Client: The target is the molybdate ABC transporter substrate-binding protein from Pontixanthobacter luteolus.

Target sequence: MADHWAAQGHDRPVFSFASSAALARQIESSSAADLYISADHTWTDFLITQGRIDDAGIRTIARNQLVLAANTDAGLADRTGPETTLGATLKAGRIVVGNPDTVPLGRYTRDALDRQGLWQAIEGSIVPAASAQQAVRLVSRGETPLGIIYLSDTVGNQHVATLHRIETTEPIEYLALRLPASAHPDADRFLDLLTSERAAEIFQKHGFTAP

Starting minibinder: MFYYLRIKPKKNKGGDLNIFIEISEDEIKAIKEIAEEAMKSDDFIIYFFKMPEDGEIIEEYISEN

Predicted complex (target, then binder):
Amino acid sequence: MADHWAAQGHDRPVFSFASSAALARQIESSSAADLYISADHTWTDFLITQGRIDDAGIRTIARNQLVLAANTDAGLADRTGPETTLGATLKAGRIVVGNPDTVPLGRYTRDALDRQGLWQAIEGSIVPAASAQQAVRLVSRGETPLGIIYLSDTVGNQHVATLHRIETTEPIEYLALRLPASAHPDADRFLDLLTSERAAEIFQKHGFTAP
Amino acid sequence: MFYYLRIKPKKNKGGDLNIFIEISEDEIKAIKEIAEEAMKSDDFIIYFFKMPEDGEIIEEYISEN
């Protein structure tokens, strides 16, 4: 039996990603894409300041949150009561955080804890992670009793328990937009779908919140 | 890491919808589910391509409704 993929005659996309600037030019001028979805505001902000896209056409489709999570075997999940503050829990052991110099998770973490006066007190307890996924793996495996990770990364993870939600200085947002070159009749319909109540329910199922 | 989602209508109703996605692997699960749910009534084929920043495709998946 012929390969179902090959029998349907579809083409693989061909892109050159030499740099973010090269990708931006491909997306900007190309008929290769109709919609763009990004967690990185820097790129969309750049296009707005260049007059290439209108910020009125950008949709926030979902948000994320930071949590202080504990490995379920560390004996910390039962910390409750009015004296169980974020500050007290942060001192309970070693904490994996994203490296604040290189990882967005780490930057959100440092900014949030600095605003609350908590960052300096835990610097000696930090185990840096090179990515959000490494942070999840370290706390899930019990290599640290605590980790600061995205709320979405706790969904379906039986090895961590959320102890505190951490309010960030800036919201963690995911953006969608229709590219100016697109004339596809379903582009705006799909963009509207991404902001619908049904999409919000699906995002919430995966640990995100509605904008 | 980049993802490219192509939604191809089986009834040839206006060509492919192509979606460029620059998000993490965990967020793509939600967007994939939304796309699959939206396409249930329209007989679409959904192609999913996973690409590092150098543009070489390292994973391909096909989802049918």

Consultant: None of these binders has been made or tested, so all structures and binding effects are predictions.

Client: What happens on changing the binder's asparagine 18 to glutamate?

Consultant: Asn18 pairs its backbone with target Asp34 and Leu35. Predicted affinity is essentially unchanged, so the starting design stays. Glu18 adds contact with target Ala32 and Ala33 and keeps the pairing, which probably matters more than the side chain.

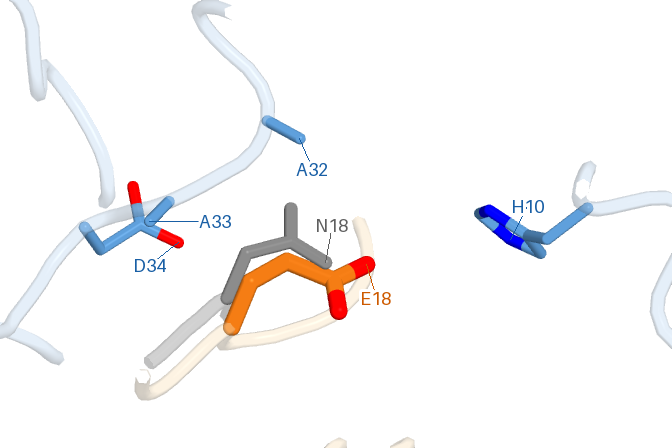
Asparagine 18 to glutamate near target Ala32, Ala33 and Asp34, with the old side chain gray, the new one orange and target residues blue. Dashes in these pictures mark polar contacts in a single prediction; a bond that most other predictions lack is treated as absent in the text.

Client: And glutamate 37 to tyrosine, with tyrosine 47 to tryptophan?

Consultant: Glu37 forms a salt bridge with target Arg198, and Tyr47 hydrogen-bonds to target His10. Computed binding holds level, and neither edit is kept. Tyr37 lies against Leu193 and Arg198, perhaps offsetting the lost bridge, while Trp47 finds no lasting partner.

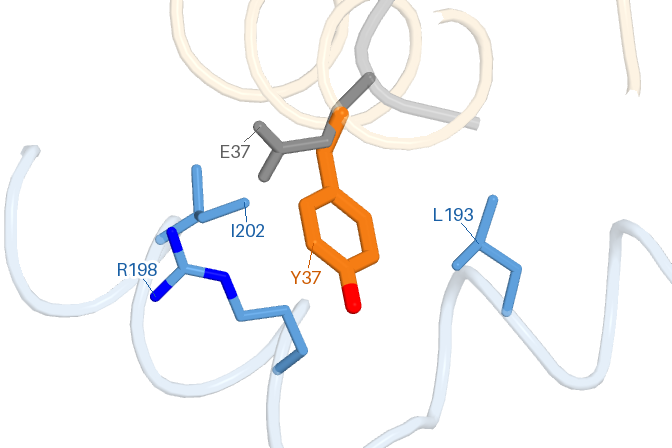
Glutamate 37 to tyrosine, beside target Leu193, Arg198 and Ile202.

Client: What about lysine 29 to arginine and glutamate 60 to isoleucine?

Consultant: Lys29 grazes target His206, and Glu60 makes a salt bridge with target Arg12. The candidate ties by the score and is set aside. Arg29 remains peripheral and Ile60 meets target Trp5, so that bridge seems dispensable.

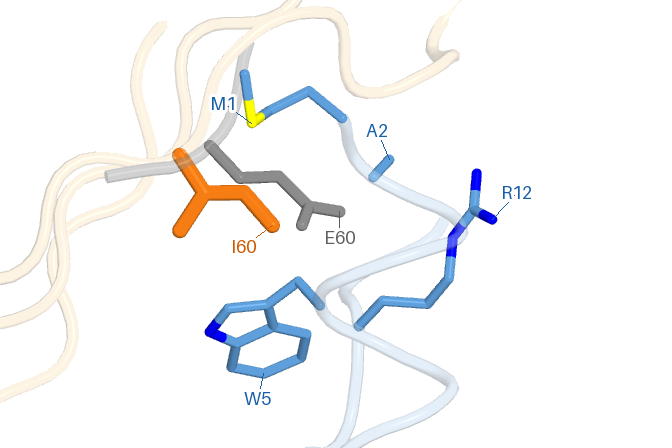
Glutamate 60 to isoleucine, with target Trp5 and Arg12.

Client: Suppose we change arginine 6 to lysine and glutamate 27 to leucine?

Consultant: Arg6 hydrogen-bonds to the backbone of target Asp11. Glu27 hydrogen-bonds to target Tyr174 and touches Phe208. Predicted affinity is similar, so the starting design remains. Both bonds disappear, but Lys6 still touches Asp11, and Leu27 meets Tyr174, Phe203 and Phe208. Nonpolar packing may compensate.

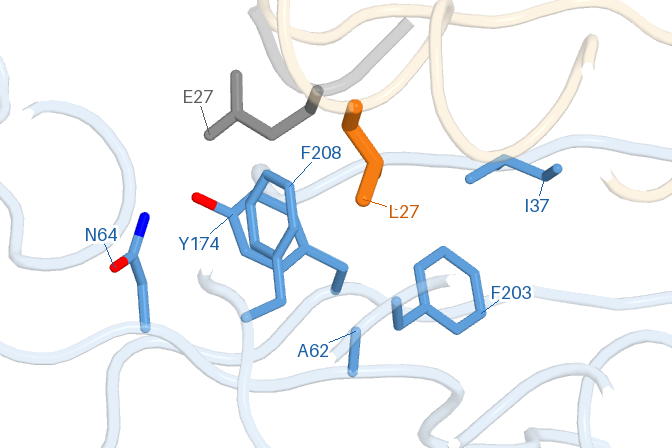
Glutamate 27 to leucine, among target Tyr174, Phe203 and Phe208.

Client: How about phenylalanine 20 to leucine with glutamate 37 to aspartate?

Consultant: Phe20, on the pairing strand, contacts target Phe15, Phe17, Leu23, Ile27 and Tyr36, while Glu37 bridges to target Arg198. Computed binding goes up, making this the best design so far. Leu20 keeps Phe15, Ile27 and Tyr36, and the shorter Asp37 retains the bridge while adding target Ile202. The smaller side chains may fit more comfortably, though neither can be credited alone.

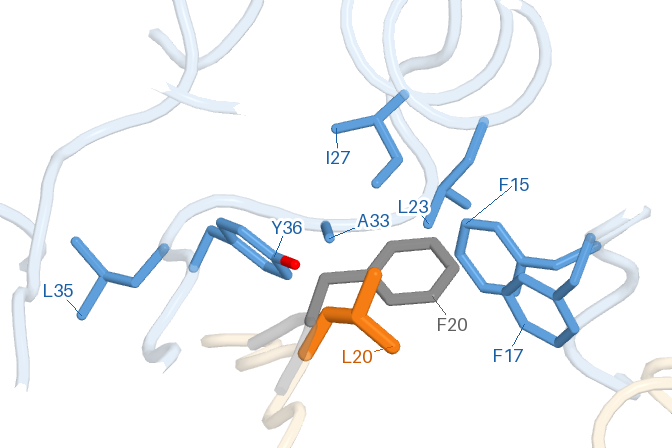
Phenylalanine 20 to leucine, facing target Phe15, Phe17, Leu23, Ile27 and Tyr36.

Client: From there, isoleucine 21 to methionine and serine 24 to glycine?

Consultant: Ile21 rests on target Ile37, and Ser24, in a loop, has no stable target contact. The pair is predicted to strengthen binding and joins the best design so far. Met21 keeps the same partner and Gly24 gains none, but binder Ile23 picks up target Ile37 and Ser38, and binder Asp26 reaches target Phe208. The loop may settle differently, through either edit.

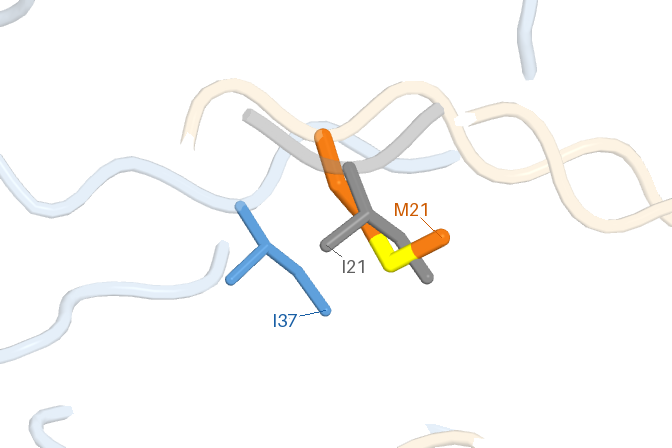
Isoleucine 21 to methionine, against target Ile37.

Client: What does isoleucine 23 to asparagine do?

Consultant: Ile23 sits in that loop against target Ile37 and Ser38. Computed binding hardly moves, and the edit is dropped. Asn23 touches both residues too, suggesting this spot accepts a polar side chain.

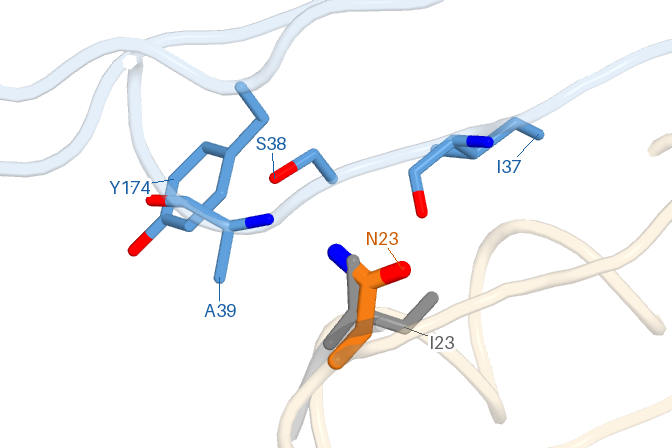
Isoleucine 23 to asparagine, near target Ile37 and Ser38.

Client: And isoleucine 19 to serine, plus isoleucine 34 to threonine?

Consultant: Ile19, on the strand, contacts target Leu35, Ile37 and Phe190. Ile34, on the helix, contacts target Leu193, Ala199, Ile202 and Phe203. Predicted affinity is about equal, so neither edit carries forward. Ser19 only brushes Leu35 and Phe190, and Thr34 keeps just Leu193 and Ala199. The contacts don't explain why losing this packing costs nothing evident.

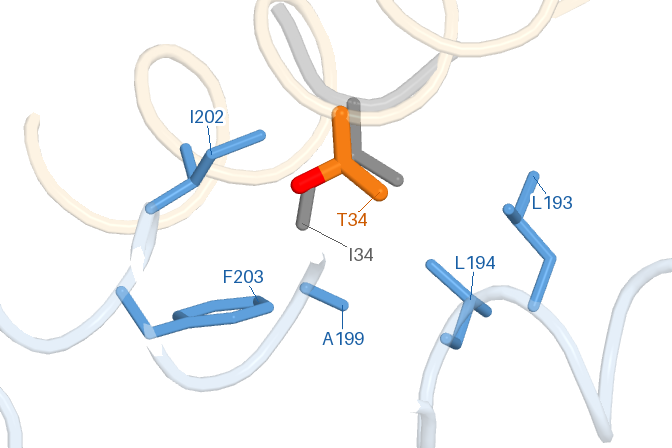
Isoleucine 34 to threonine, with target Leu193, Ala199, Ile202 and Phe203.

Client: What comes of leucine 17 to proline?

Consultant: Leu17, on the pairing strand, nestles against target Asp34, His184, Ala187 and Phe190. Predicted affinity is far lower, and the edit is discarded. Pro17 loses Ala187 and Phe190, the binder shifts position, and its Tyr4 leaves target Pro13 and Phe15. Proline probably both underfills this hydrophobic site and distorts the strand.

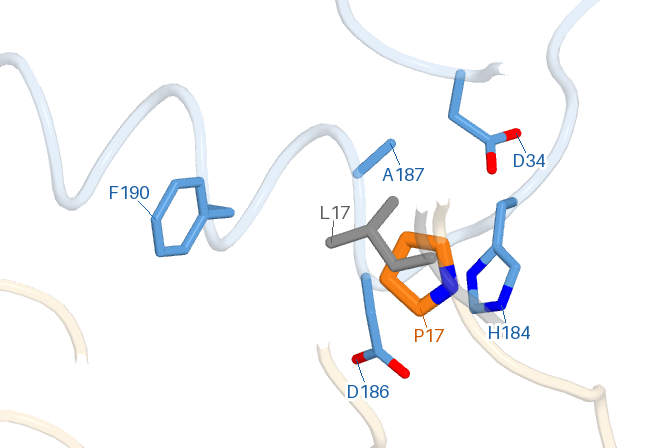
Leucine 17 to proline, beside target Asp34, His184, Ala187 and Phe190.

Client: And leucine 17 to glutamine, with alanine 30 to asparagine?

Consultant: Leu17 has those same partners, and Ala30, on the helix, touches target Phe203 and His206. This candidate is inferior by the score and is not kept. Gln17 hydrogen-bonds to the backbone of target Asp186 but, like proline, loses Ala187 and Phe190. Asn30 adds target Phe208. The lost hydrophobic contact is the likely cause, although Asn30 could contribute.

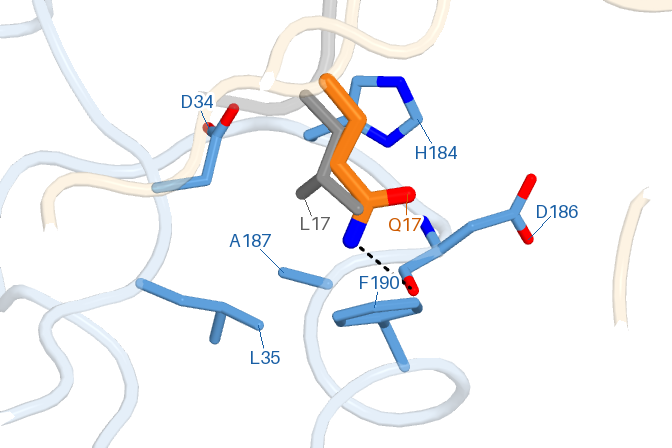
Leucine 17 to glutamine, near target His184, Asp186, Ala187 and Phe190.

Client: What if we take leucine 20 to phenylalanine and isoleucine 23 to valine?

Consultant: Leu20 now touches target Phe15 and Tyr36, and Ile23 touches target Ile37 and Ser38. Computed binding is comparable, leaving the best design so far in place. Phe20 regains target Phe17, Leu23 and Ile27, and Val23 keeps both partners. Leucine may therefore not explain the earlier gain by itself.

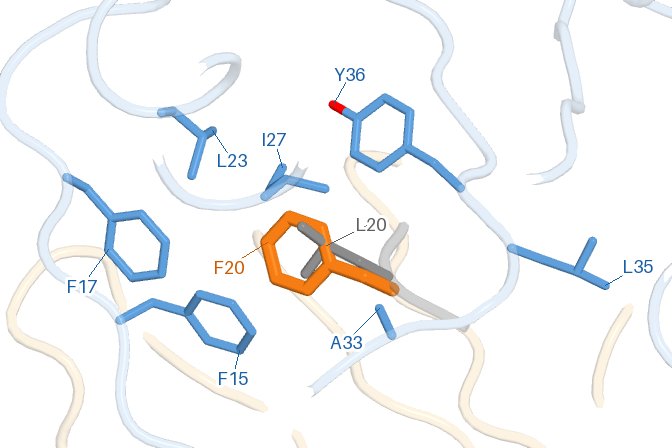
Leucine 20 to phenylalanine, among target Phe15, Phe17, Leu23, Ile27 and Tyr36.

Client: How do tyrosine 4 to phenylalanine and glutamate 27 to valine fare?

Consultant: Tyr4 lies on target Pro13 and Phe15 and hydrogen-bonds to the backbone of Ala32. Glu27 bonds to target Tyr174 and touches Phe208. The candidate is level by the score and is left behind. Both side chains keep their packing and lose their hydrogen bonds, so those bonds appear optional.

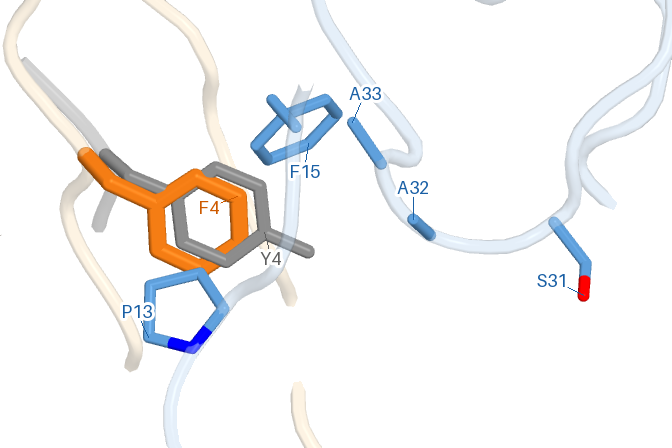
Tyrosine 4 to phenylalanine, with target Pro13, Phe15 and Ala32.

Client: What about asparagine 18 to valine and glutamate 60 to tryptophan?

Consultant: Asn18 pairs with target Asp34 and Leu35, and Glu60 bridges to target Arg12. Computed binding goes down, so both edits are dropped. Val18 preserves the pairing and adds target Trp5 and Ala33, while Trp60 has no consistent contact. Binder Tyr4 and Arg6 lose their hydrogen bonds to the target backbone. Each of those bonds, like the bridge, has been lost before without harm, so their combined loss may be responsible.

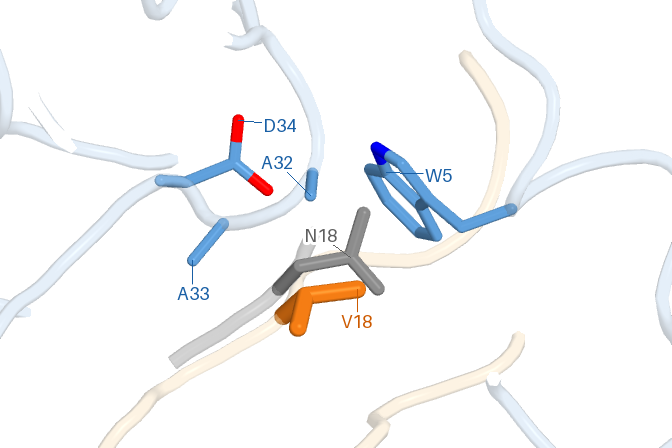
Asparagine 18 to valine, near target Trp5, Ala33 and Asp34.

Client: And isoleucine 19 to histidine, with tyrosine 47 to alanine?

Consultant: Ile19 contacts target Leu35, Ile37 and Phe190, and Tyr47 now rests on target Trp5. The pair is predicted to weaken binding and is not adopted. His19 loses Ile37, while Ala47 still reaches Trp5. Since serine was tolerated at 19, lost packing there seems an insufficient explanation. A bulky polar ring may suit the site poorly, or removing Tyr47's ring may matter.

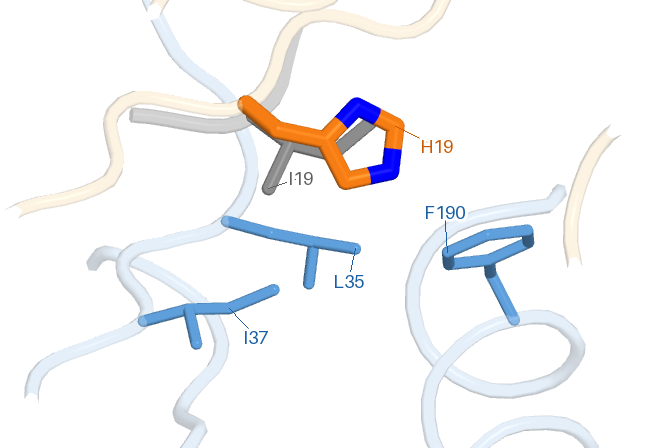
Isoleucine 19 to histidine, against target Leu35, Ile37 and Phe190.

Client: Suppose we change leucine 20 to alanine and phenylalanine 49 to tryptophan?

Consultant: Leu20 touches target Phe15 and Tyr36, and Phe49 touches target Pro13. Predicted affinity stays about the same, and neither edit is kept. Ala20 meets target Ile27 and Tyr36 with its backbone pairing intact, and Trp49 stays on Pro13. Size at 20 seems secondary to the pairing.

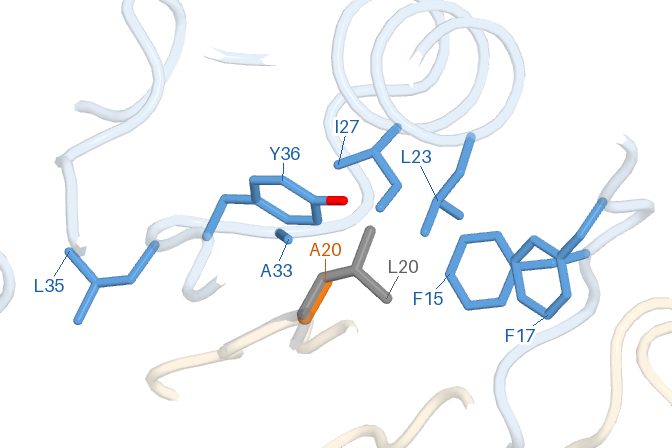
Leucine 20 to alanine, with target Phe15, Ile27 and Tyr36.

Client: What does glycine 15 to proline do?

Consultant: Gly15, in the loop before the pairing strand, hydrogen-bonds through its backbone to target His184. The candidate is superior by the score and becomes the best design so far. Pro15 keeps the bond and also lays its ring against His184. That packing, and perhaps a stiffer loop, would explain the gain.

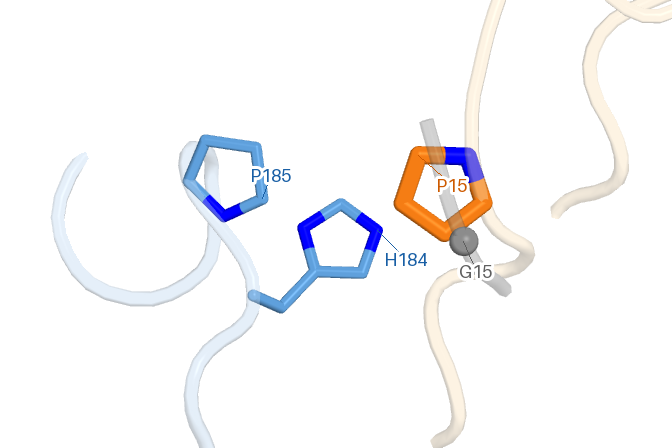
Glycine 15 to proline, beside target His184 and Pro185.

Client: Which design is best overall?

Consultant: That one, with predicted affinity far higher than at the start and a confidently modelled interface. It carries Pro15, Leu20, Met21, Gly24 and Asp37.

Final sequence: MFYYLRIKPKKNKGPDLNILMEIGEDEIKAIKEIAEDAMKSDDFIIYFFKMPEDGEIIEEYISEN

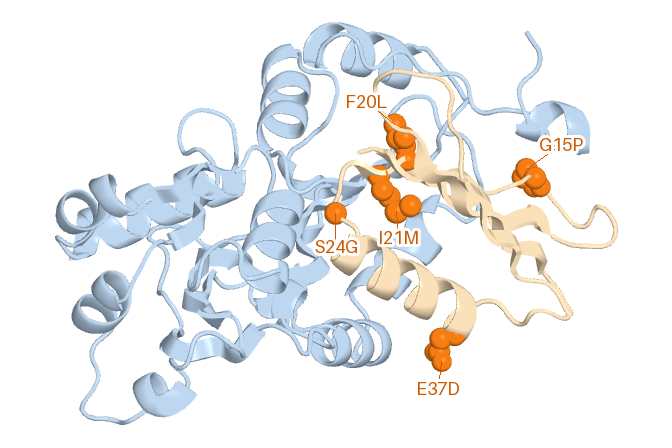
The whole final complex, with the target pale blue, the binder pale orange and side chains that differ from the start as orange spheres.

Client: So what does this target want from a binder?

Consultant: The predictions favor a strand whose residues 18, 20 and 22 pair by backbone with target Asp34, Leu35 and Ile37, beside a helix covering target Leu193, Ile202 and Phe203. The clearest side-chain preferences are leucine at binder position 17, reaching target Ala187 and Phe190, and proline at 15, against target His184. Leu20 with Asp37, and Met21 with Gly24, are favored as pairs. Binder positions 20, 23 and 27 accept varied side chains, and the salt bridges to target Arg12 and Arg198 each look replaceable.

The predictions argue most strongly against proline at 17, and also against pairing Gln17 with Asn30, Val18 with Trp60, or His19 with Ala47.